Reading a nanobody interface on a CooT family nickel-binding protein, one edit at a time

The target is a CooT family nickel-binding protein from Desulfurococcaceae; the sequence shown may be one domain of it.

Target sequence: MCVVRVAVRGRDNYWRYTLYLWLLEVKSVLEHELGEPLEIAVLDGDSEYPELIVEGKVVGEGIPGEEGYLIEILKKALLRIRSSEKAE

The binder is a nanobody, a single antibody domain that reaches its target mainly through three loops, CDR1, CDR2 and CDR3. Both chains are numbered sequentially, not by an antibody scheme.

Starting binder sequence: QVQLVESGGGLVQAGDSLRLSCAASGLTERVLNQGWFRQAPGREREFVASIFLIPGKTYGTDSVKGRFAISRDNAKNTMYLQMNSLKPEDTAVYYCAALQILRGASSYWYWGQGTQVTVSS

Modelled complex:
């Protein structure tokens, strides 16, 4: 069983909570599209704007822009990470 | 379709209080939060305070904690910012904002037109 691990890391503030709730809103859709379960975690950190972490790698900072698609950001990041892990 | 209308701004003296109002219409079930941002001349728009409709959690930026209080009247679909002990550095245009999630998991920020708050020393 493969679990896709996603986290938001930052100070406990408006920005981190917003990104966390947005992740929860997209969770089931992304799980369906990937065919894999997601595990979402909130991590404490010092940054004012949260870091979006996929499989242990920081893939973004802050909240996506007004027209941003969080699902597409996560899918592209996961694909890039998995492609680099297979480079051998 | 979403409209946010601010009111309650004005010119006051340091130490005074003001209450800002934000009347909303057209919001859907996918609202993550509503809040207040402000922009002083020559500066970037900055976060002031927010309320998350479920479970009613609130946040405020450090410079306003203990002085500003955010609240919401769900029956009137109106959000309030009570601003006490105002300081000249609070001078700015205050914007009401809402973050809404639409079908397909896209997000949209909605902004009001802004209301001026000027605090003289």
């Amino acid at each position: 069983m493969c679990v896709v691990r996603v986290a938001v890391r930052g100070r406990d503030n408006y920005w981190r909570y917003t990104l966390y709730l947005w992740l929860l809103e997209v969770k089931s859709v992304l799980e369906h599209e990937l065919g894999e379960p997601l595990e979402i975690a909130v991590l404490d950190g010092d940054s004012e704007y949260p870091e979006l972490i996929v499989e242990g790698k920081v893939v973004g900072e802050g909240i996506p822009g007004e027209e941003g698609y969080l699902i597409e950001i996560l899918k592209k990041a996961l694909l890039r990470i998995r492609s680099s892990e297979k480079a051998e | 379709q979403v409209q946010l209308v601010e009111s309650g701004g004005g010119l006051v003296q340091a130490g005074d209080s003001l209450r800002l109002s934000c009347a909303a219409s057209g919001l859907t079930e996918r609202v993550l939060n509503q809040g207040w941002f402000r922009q002083a001349p020559g500066r970037e728009r900055e976060f002031v305070a927010s309320i998350f409709l479920i479970p009613g959690k609130t946040y405020g930026t450090d410079s306003v904690k203990g002085r500003f209080a955010i609240s919401r009247d769900n029956a009137k679909n109106t959000m309030y910012l009570q601003m006490n002990s105002l300081k000249p550095e609070d001078t700015a245009v205050y914007y009401c904002a809402a973050l809404q999630i639409l079908r397909g998991a896209s997000s949209y920020w909605y902004w009001g037109q802004g209301t001026q708050v000027t605090v003289s020393s």

The binder sits against a mostly helical face of the target. Y14, W15, Y17, T18, L21 and W22 give it an aromatic, greasy centre, with E25, V26, V29 and E33 further along and I71, E72 and K75 alongside. Loop residues R11, D12, N13, E66, E67 and G68 also line the site. In the starting model, the binder's F52 and Y59 (CDR2) and its framework F37 and F47 cover the target's Y14 region, the binder's R30 (CDR1) forms a salt bridge with the target's E25, and CDR3 reaches toward the target's W22 and E66.

No laboratory measurement supports anything below: the structures and the binding outcomes alike are computed predictions. Each step edits the running best, which is replaced only when an edit is predicted to do better.

Report the expected binding outcome of F52L, in CDR2, relative to the running best.
Result: Likely impaired relative to the reference, so the starting design remains the running best. The binder's F52 lies against the target's Y14, Y17, T18 and L21. With L52 the model finds no placement it can trust, so the new contacts can't be read. A plausible reason is that leucine, though greasy, lacks the flat ring that suits two tyrosines.

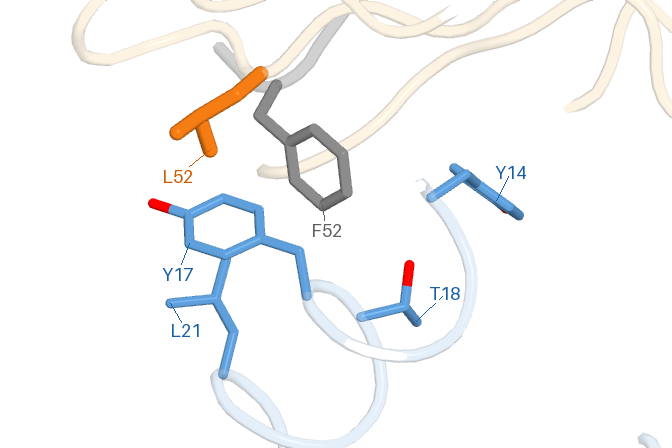
Close-up of F52L laid onto the earlier design's pose, with the old side chain gray, the new one orange and target residues Y14, Y17, T18 and L21 blue. Each close-up shows one of several predicted models, with close polar atoms joined by dashes; the text follows the consensus of the predictions, so the two can differ.

Relative to the running best, would S50W/G104F/S106I, one edit in CDR2 and two in CDR3, be expected to raise or lower binding to the target?
Result: Lower it, most likely; the running best is unchanged. The binder's S50 touches the target's Y14, S106 rests on the target's Y69, and G104 has no steady partner. The triple variant gives no reliable pose. Three small residues become bulky together, so crowding is a fair inference, but the step can't say which edit matters.

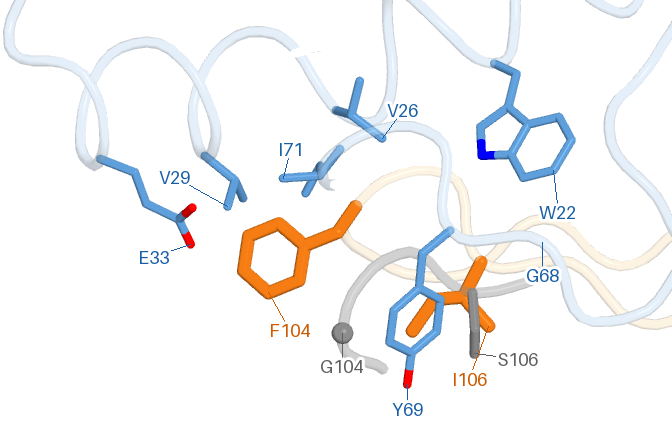
Close-up of G104F and S106I laid onto the earlier design's pose, with target residues W22, V26, V29, E33, G68, Y69 and I71.

What's L32I/Y59L, in CDR1 and CDR2, likely to do to binding?
Result: Likely diminish it, and the running best stays. The binder's L32 packs against the target's L21 and W22. Its Y59 hydrogen-bonds to the target's D12 and lies against N13, Y14 and Y17. Neither new side chain can be placed with confidence. Leucine can't make a side-chain hydrogen bond as tyrosine can, which may contribute, though L32I changes at the same time and the two can't be separated.

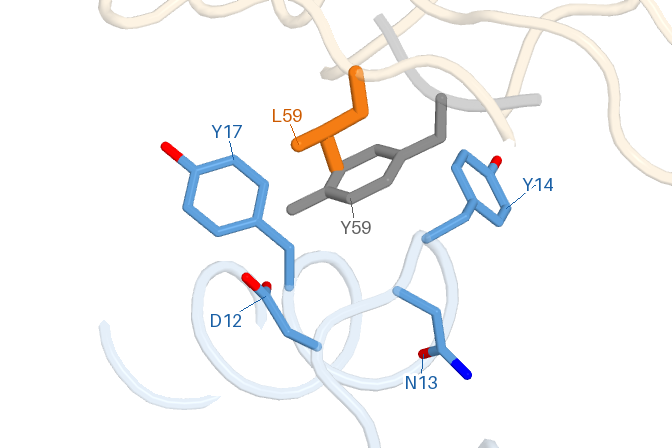
Close-up of Y59L, with target residues D12, N13, Y14 and Y17.

Is W109Y, in CDR3, expected to be affinity-enhancing or affinity-reducing?
Result: Expected to be enhancing, so the binder with Y109 becomes the running best. The binder's W109 packs on the target's Y14 and E66; Y109 instead hydrogen-bonds to Y14. Elsewhere the binder's F47 loses its packing on the target's W15. The gain may reflect a polar group serving better here than a large greasy surface.

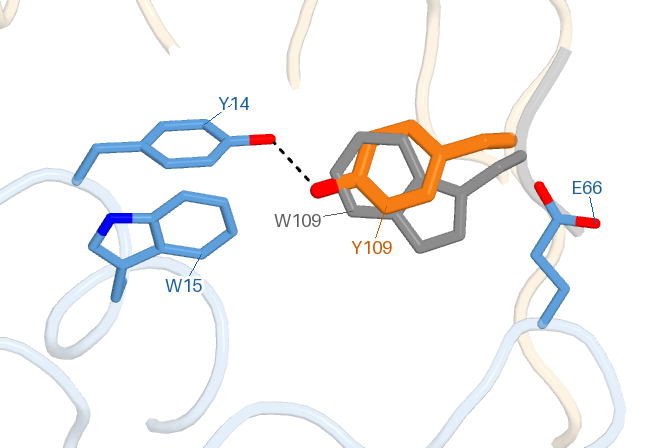
Close-up of W109Y, with target residues Y14, W15 and E66.

Tighter or looser binding after N33Y/S106N, in CDR1 and CDR3?
Result: Looser, by a wide margin in the prediction; the edit is dropped. The binder's N33 hydrogen-bonds to the target's Y14 and T18 and packs on Y14, while S106 rests on the target's Y69. The edited binder has no dependable pose. Tyrosine is much larger than asparagine and may not fit the space N33 fills, but S106N could share the blame.

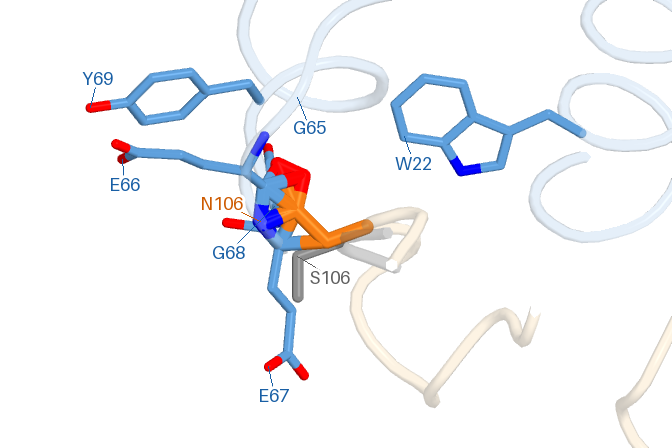
Close-up of S106N, with target residues W22, G65, E66, E67, G68 and Y69.

Does S107L, in CDR3, reduce the binder's affinity for the target?
Result: No, it is predicted to raise it, and L107 joins Y109 in the running best. Serine and leucine both pack on the target's W22, but leucine offers more nonpolar surface to that large aromatic ring, the likely source of the gain. The binder's I101 also picks up packing on the target's E25, while N33 loses its hydrogen bond to Y14.

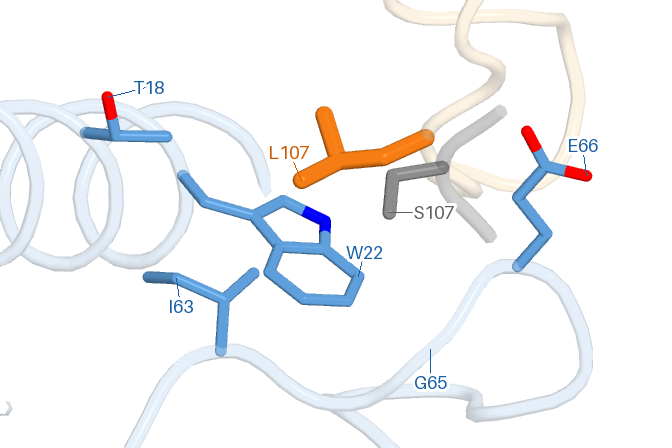
Close-up of S107L, with target residues T18, W22, I63, G65 and E66.

Report the expected binding outcome of F52Q, again in CDR2, relative to the running best.
Result: Likely impaired relative to the reference, and severely; F52 is kept. The phenylalanine sits among the target's Y14, Y17, T18 and L21, and Q52 leaves the model without a credible pose. Glutamine is polar and has no ring, a poor match for a mainly greasy patch. Leucine, greasy but also ringless, fell short here too, so an aromatic side chain seems to matter.

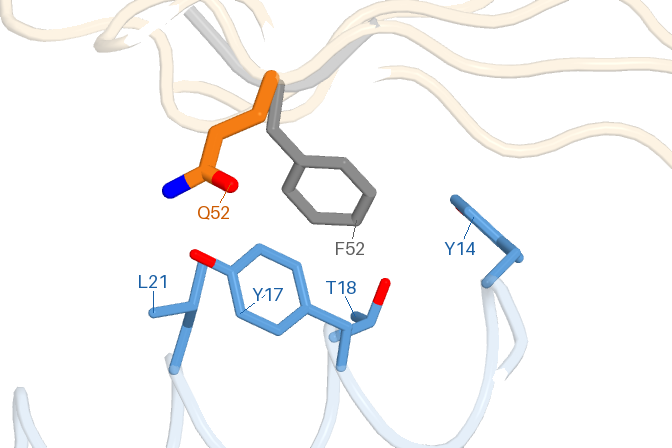
Close-up of F52Q laid onto the earlier design's pose, with target residues Y14, Y17, T18 and L21.

Relative to the running best, would I54Y, in CDR2, be expected to raise or lower binding to the target?
Result: Neither; it would likely leave binding unchanged, and the running best keeps I54. The isoleucine only grazes the target's Y17 and L21, and the tyrosine only grazes Y17. A side chain with so little contact probably has little to lose or gain.

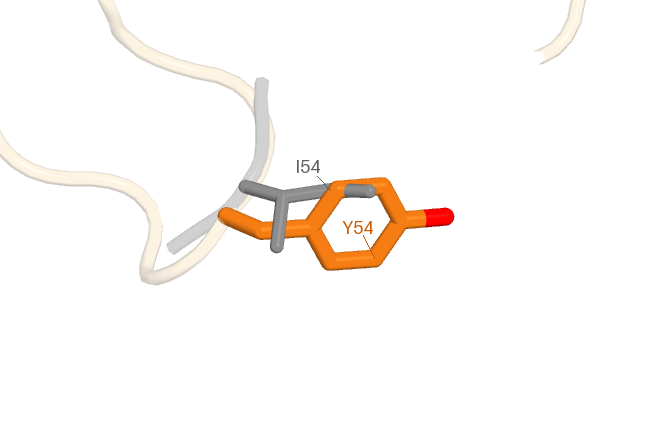
Close-up of I54Y, with no target residue close enough to be drawn.

What's K57S/L99P, in CDR2 and CDR3, likely to do to binding?
Result: Likely diminish it, and strongly; the running best stands. The binder's K57 packs along the target's Y17, and L99 makes only slight contact with Y14 and T18. No trustworthy pose emerges for the pair. Serine is too short to replace lysine's reach, and proline can disturb a loop's backbone; either could be responsible.

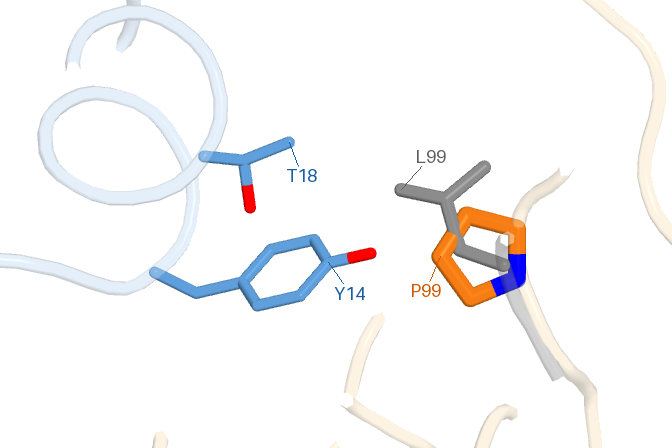
Close-up of L99P laid onto the earlier design's pose, with target residues Y14 and T18.

Is Y109K, in CDR3, expected to be affinity-enhancing or affinity-reducing?
Result: Expected to be neither, so Y109 stays. The hydrogen bond to the target's Y14 gives way to a glancing touch by K109. The binder's N33 also loses its packing on Y14, and F37 its packing on W15. Those losses would lead one to expect a poorer prediction, so the contacts don't explain the level result.

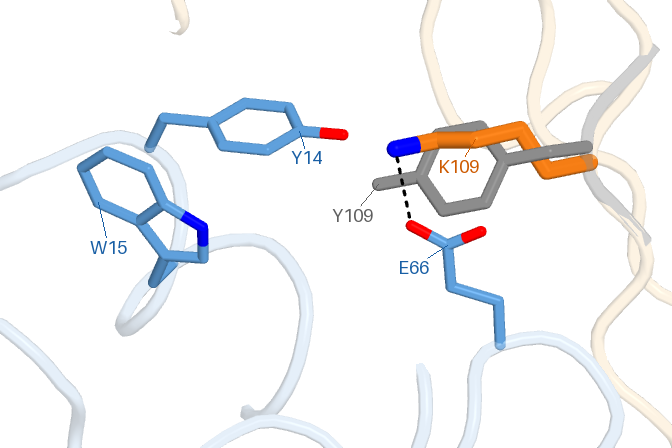
Close-up of Y109K, with target residues Y14, W15 and E66.

Tighter or looser binding after S50Y, in CDR2?
Result: Looser, and predicted to be much so; S50 is retained. The binder's S50 packs on the target's Y14, while Y50 has no pose worth reading. This edit stands alone, so the loss belongs to it. Tyrosine is probably too big for the spot, which also fits the earlier poor showing of the triple edit containing S50W.

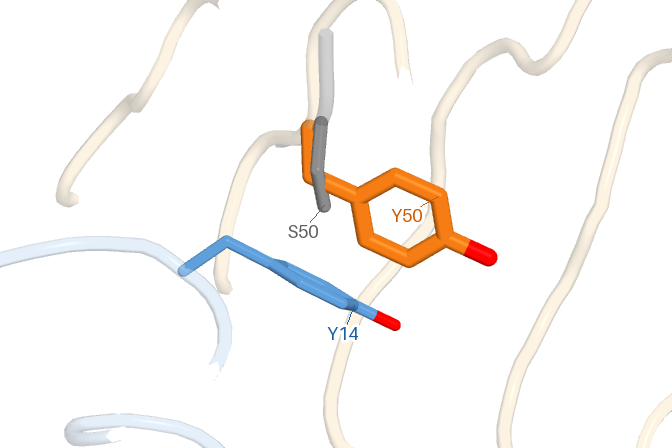
Close-up of S50Y, with target residue Y14.

Does L107A/Y109E, both in CDR3, reduce the binder's affinity for the target?
Result: Yes, it is predicted to reduce it greatly, and the running best is untouched. A107 still packs on the target's W22, but with a smaller side chain. E109 loses the hydrogen bond to Y14 and gains no steady contact, while the binder's N33 and F37 lose packing on Y14 and W15. Glutamate near the target's E66 may be repelled, like charge against like, though the share due to each edit is unknown.

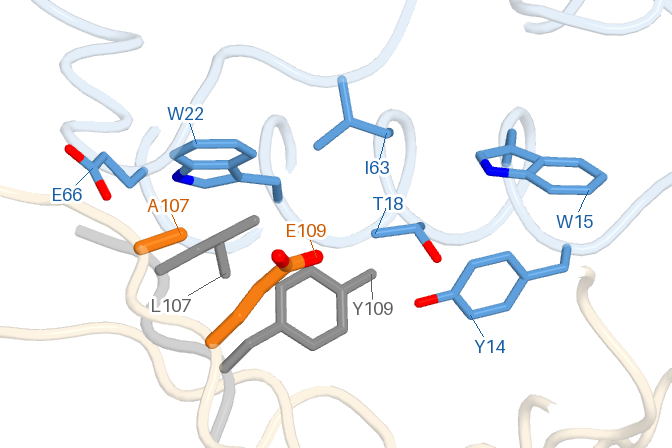
Close-up of L107A and Y109E, with target residues Y14, W15, T18, W22, I63 and E66.

Report the expected binding outcome of G104R/Y108R, both in CDR3, relative to the running best.
Result: Likely improved relative to the reference, so both arginines are carried forward. G104 had no steady partner; R104 forms a salt bridge with the target's E33. Position 108 merely brushes the target's E66 before and after. The binder's I101 loses its packing on W22. The new pairing of opposite charges is the likeliest reason, but the two edits were not tested apart.

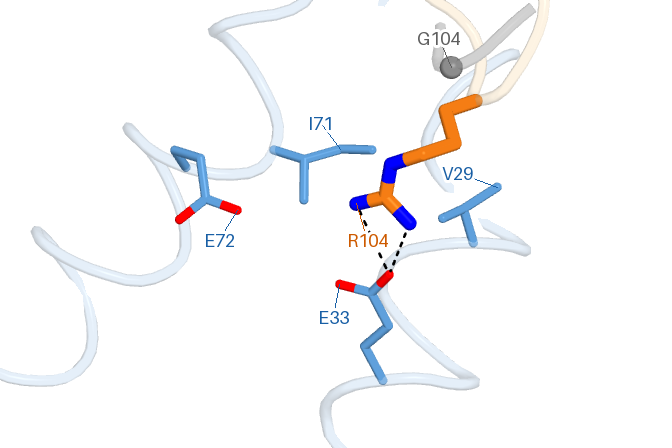
Close-up of G104R, with target residues V29, E33, I71 and E72.

Relative to the running best, would I54R/G56E/S106G, two edits in CDR2 and one in CDR3, be expected to raise or lower binding to the target?
Result: Neither; it would likely leave binding unchanged, and none of the three is kept. I54 grazes the target's Y17 and R54 has no steady contact; position 56 has none either way. S106 lightly touches the target's W22, E67 and G68, and G106 only W22. So little contact is at stake that a flat result is unsurprising.

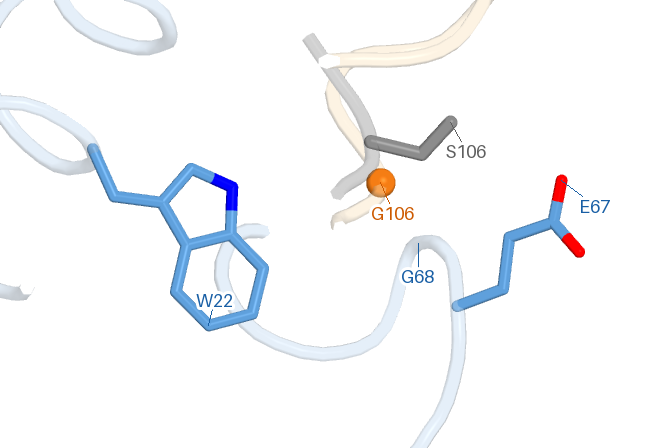
Close-up of S106G, with target residues W22, E67 and G68.

What's A105I, in CDR3, likely to do to binding?
Result: Likely nothing, so A105 remains. The binder's backbone here hydrogen-bonds to the target's W22 with either residue. The alanine packs on E25 and V26, the isoleucine on V26, V29 and I71. The extra greasy contact brings no predicted benefit, and the contacts don't show why.

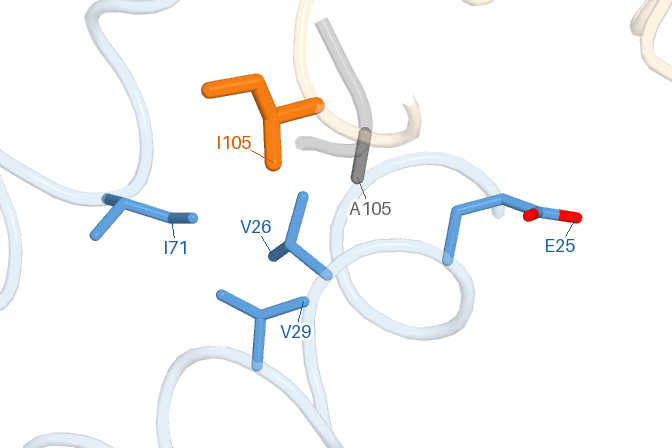
Close-up of A105I, with target residues E25, V26, V29 and I71.

Is V31T/G56E/Y109S, one edit in each CDR, expected to be affinity-enhancing or affinity-reducing?
Result: Expected to be enhancing, and all three edits enter the running best. Positions 31 and 56 have no steady target contact before or after. Y109 hydrogen-bonds to the target's Y14 and packs on E66; S109 hydrogen-bonds to E66 and still packs on it. The binder's I101 regains packing on W22 and R104 adds a salt bridge with E72, while F37 loses W15. A small polar residue beside a charged one is a reasonable explanation, but the edits came together.

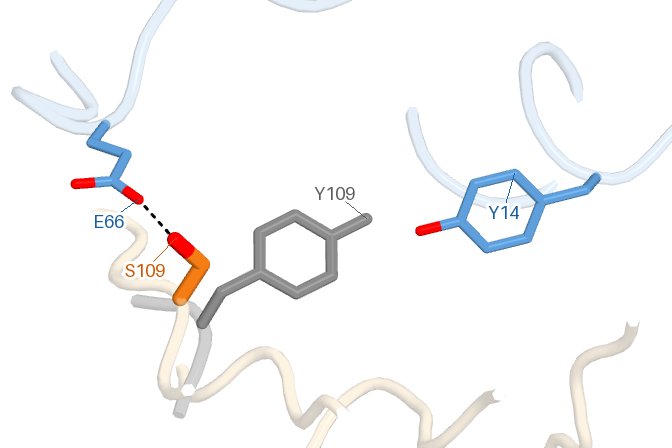
Close-up of Y109S, with target residues Y14 and E66.

This last running best is the best design overall, predicted to bind far better than the start. It carries V31T, G56E, G104R, S107L, Y108R and W109S.

Best binder sequence: QVQLVESGGGLVQAGDSLRLSCAASGLTERTLNQGWFRQAPGREREFVASIFLIPEKTYGTDSVKGRFAISRDNAKNTMYLQMNSLKPEDTAVYYCAALQILRRASLRSYWGQGTQVTVSS

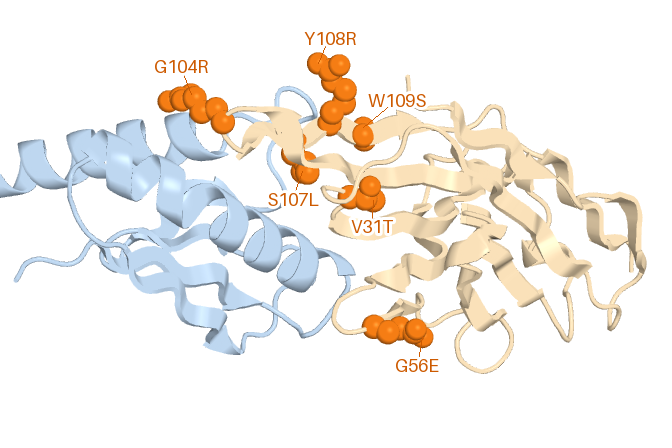
The whole final complex, with the target pale blue, the binder pale orange and the side chains that differ from the start shown as orange spheres.

What does this target want from a binder? The predictions favor an aromatic residue at binder position 52, set among the target's Y14, Y17, T18 and L21; leucine and glutamine both do worse there. They favor a small residue at position 50, against Y14, where tyrosine alone is costly. N33, K57 and Y59 look worth keeping for their contacts with the target's helical face and D12, though each was changed only alongside another residue.

In CDR3, the predictions favor a greasy side chain at 107 against the target's W22, where leucine beats serine. They also favor arginine at 104, facing the target's acidic E33 and E72, with the caution that Y108R arrived with it and the target's K75, of like charge, lies close by. Position 109 takes several polar residues: tyrosine improves on tryptophan, lysine matches tyrosine, and serine appears in the best design. Glutamate is the one to avoid there, near the target's E66, though its poor result came together with L107A. Position 54 seems to tolerate change, and added bulk at 105 earns nothing.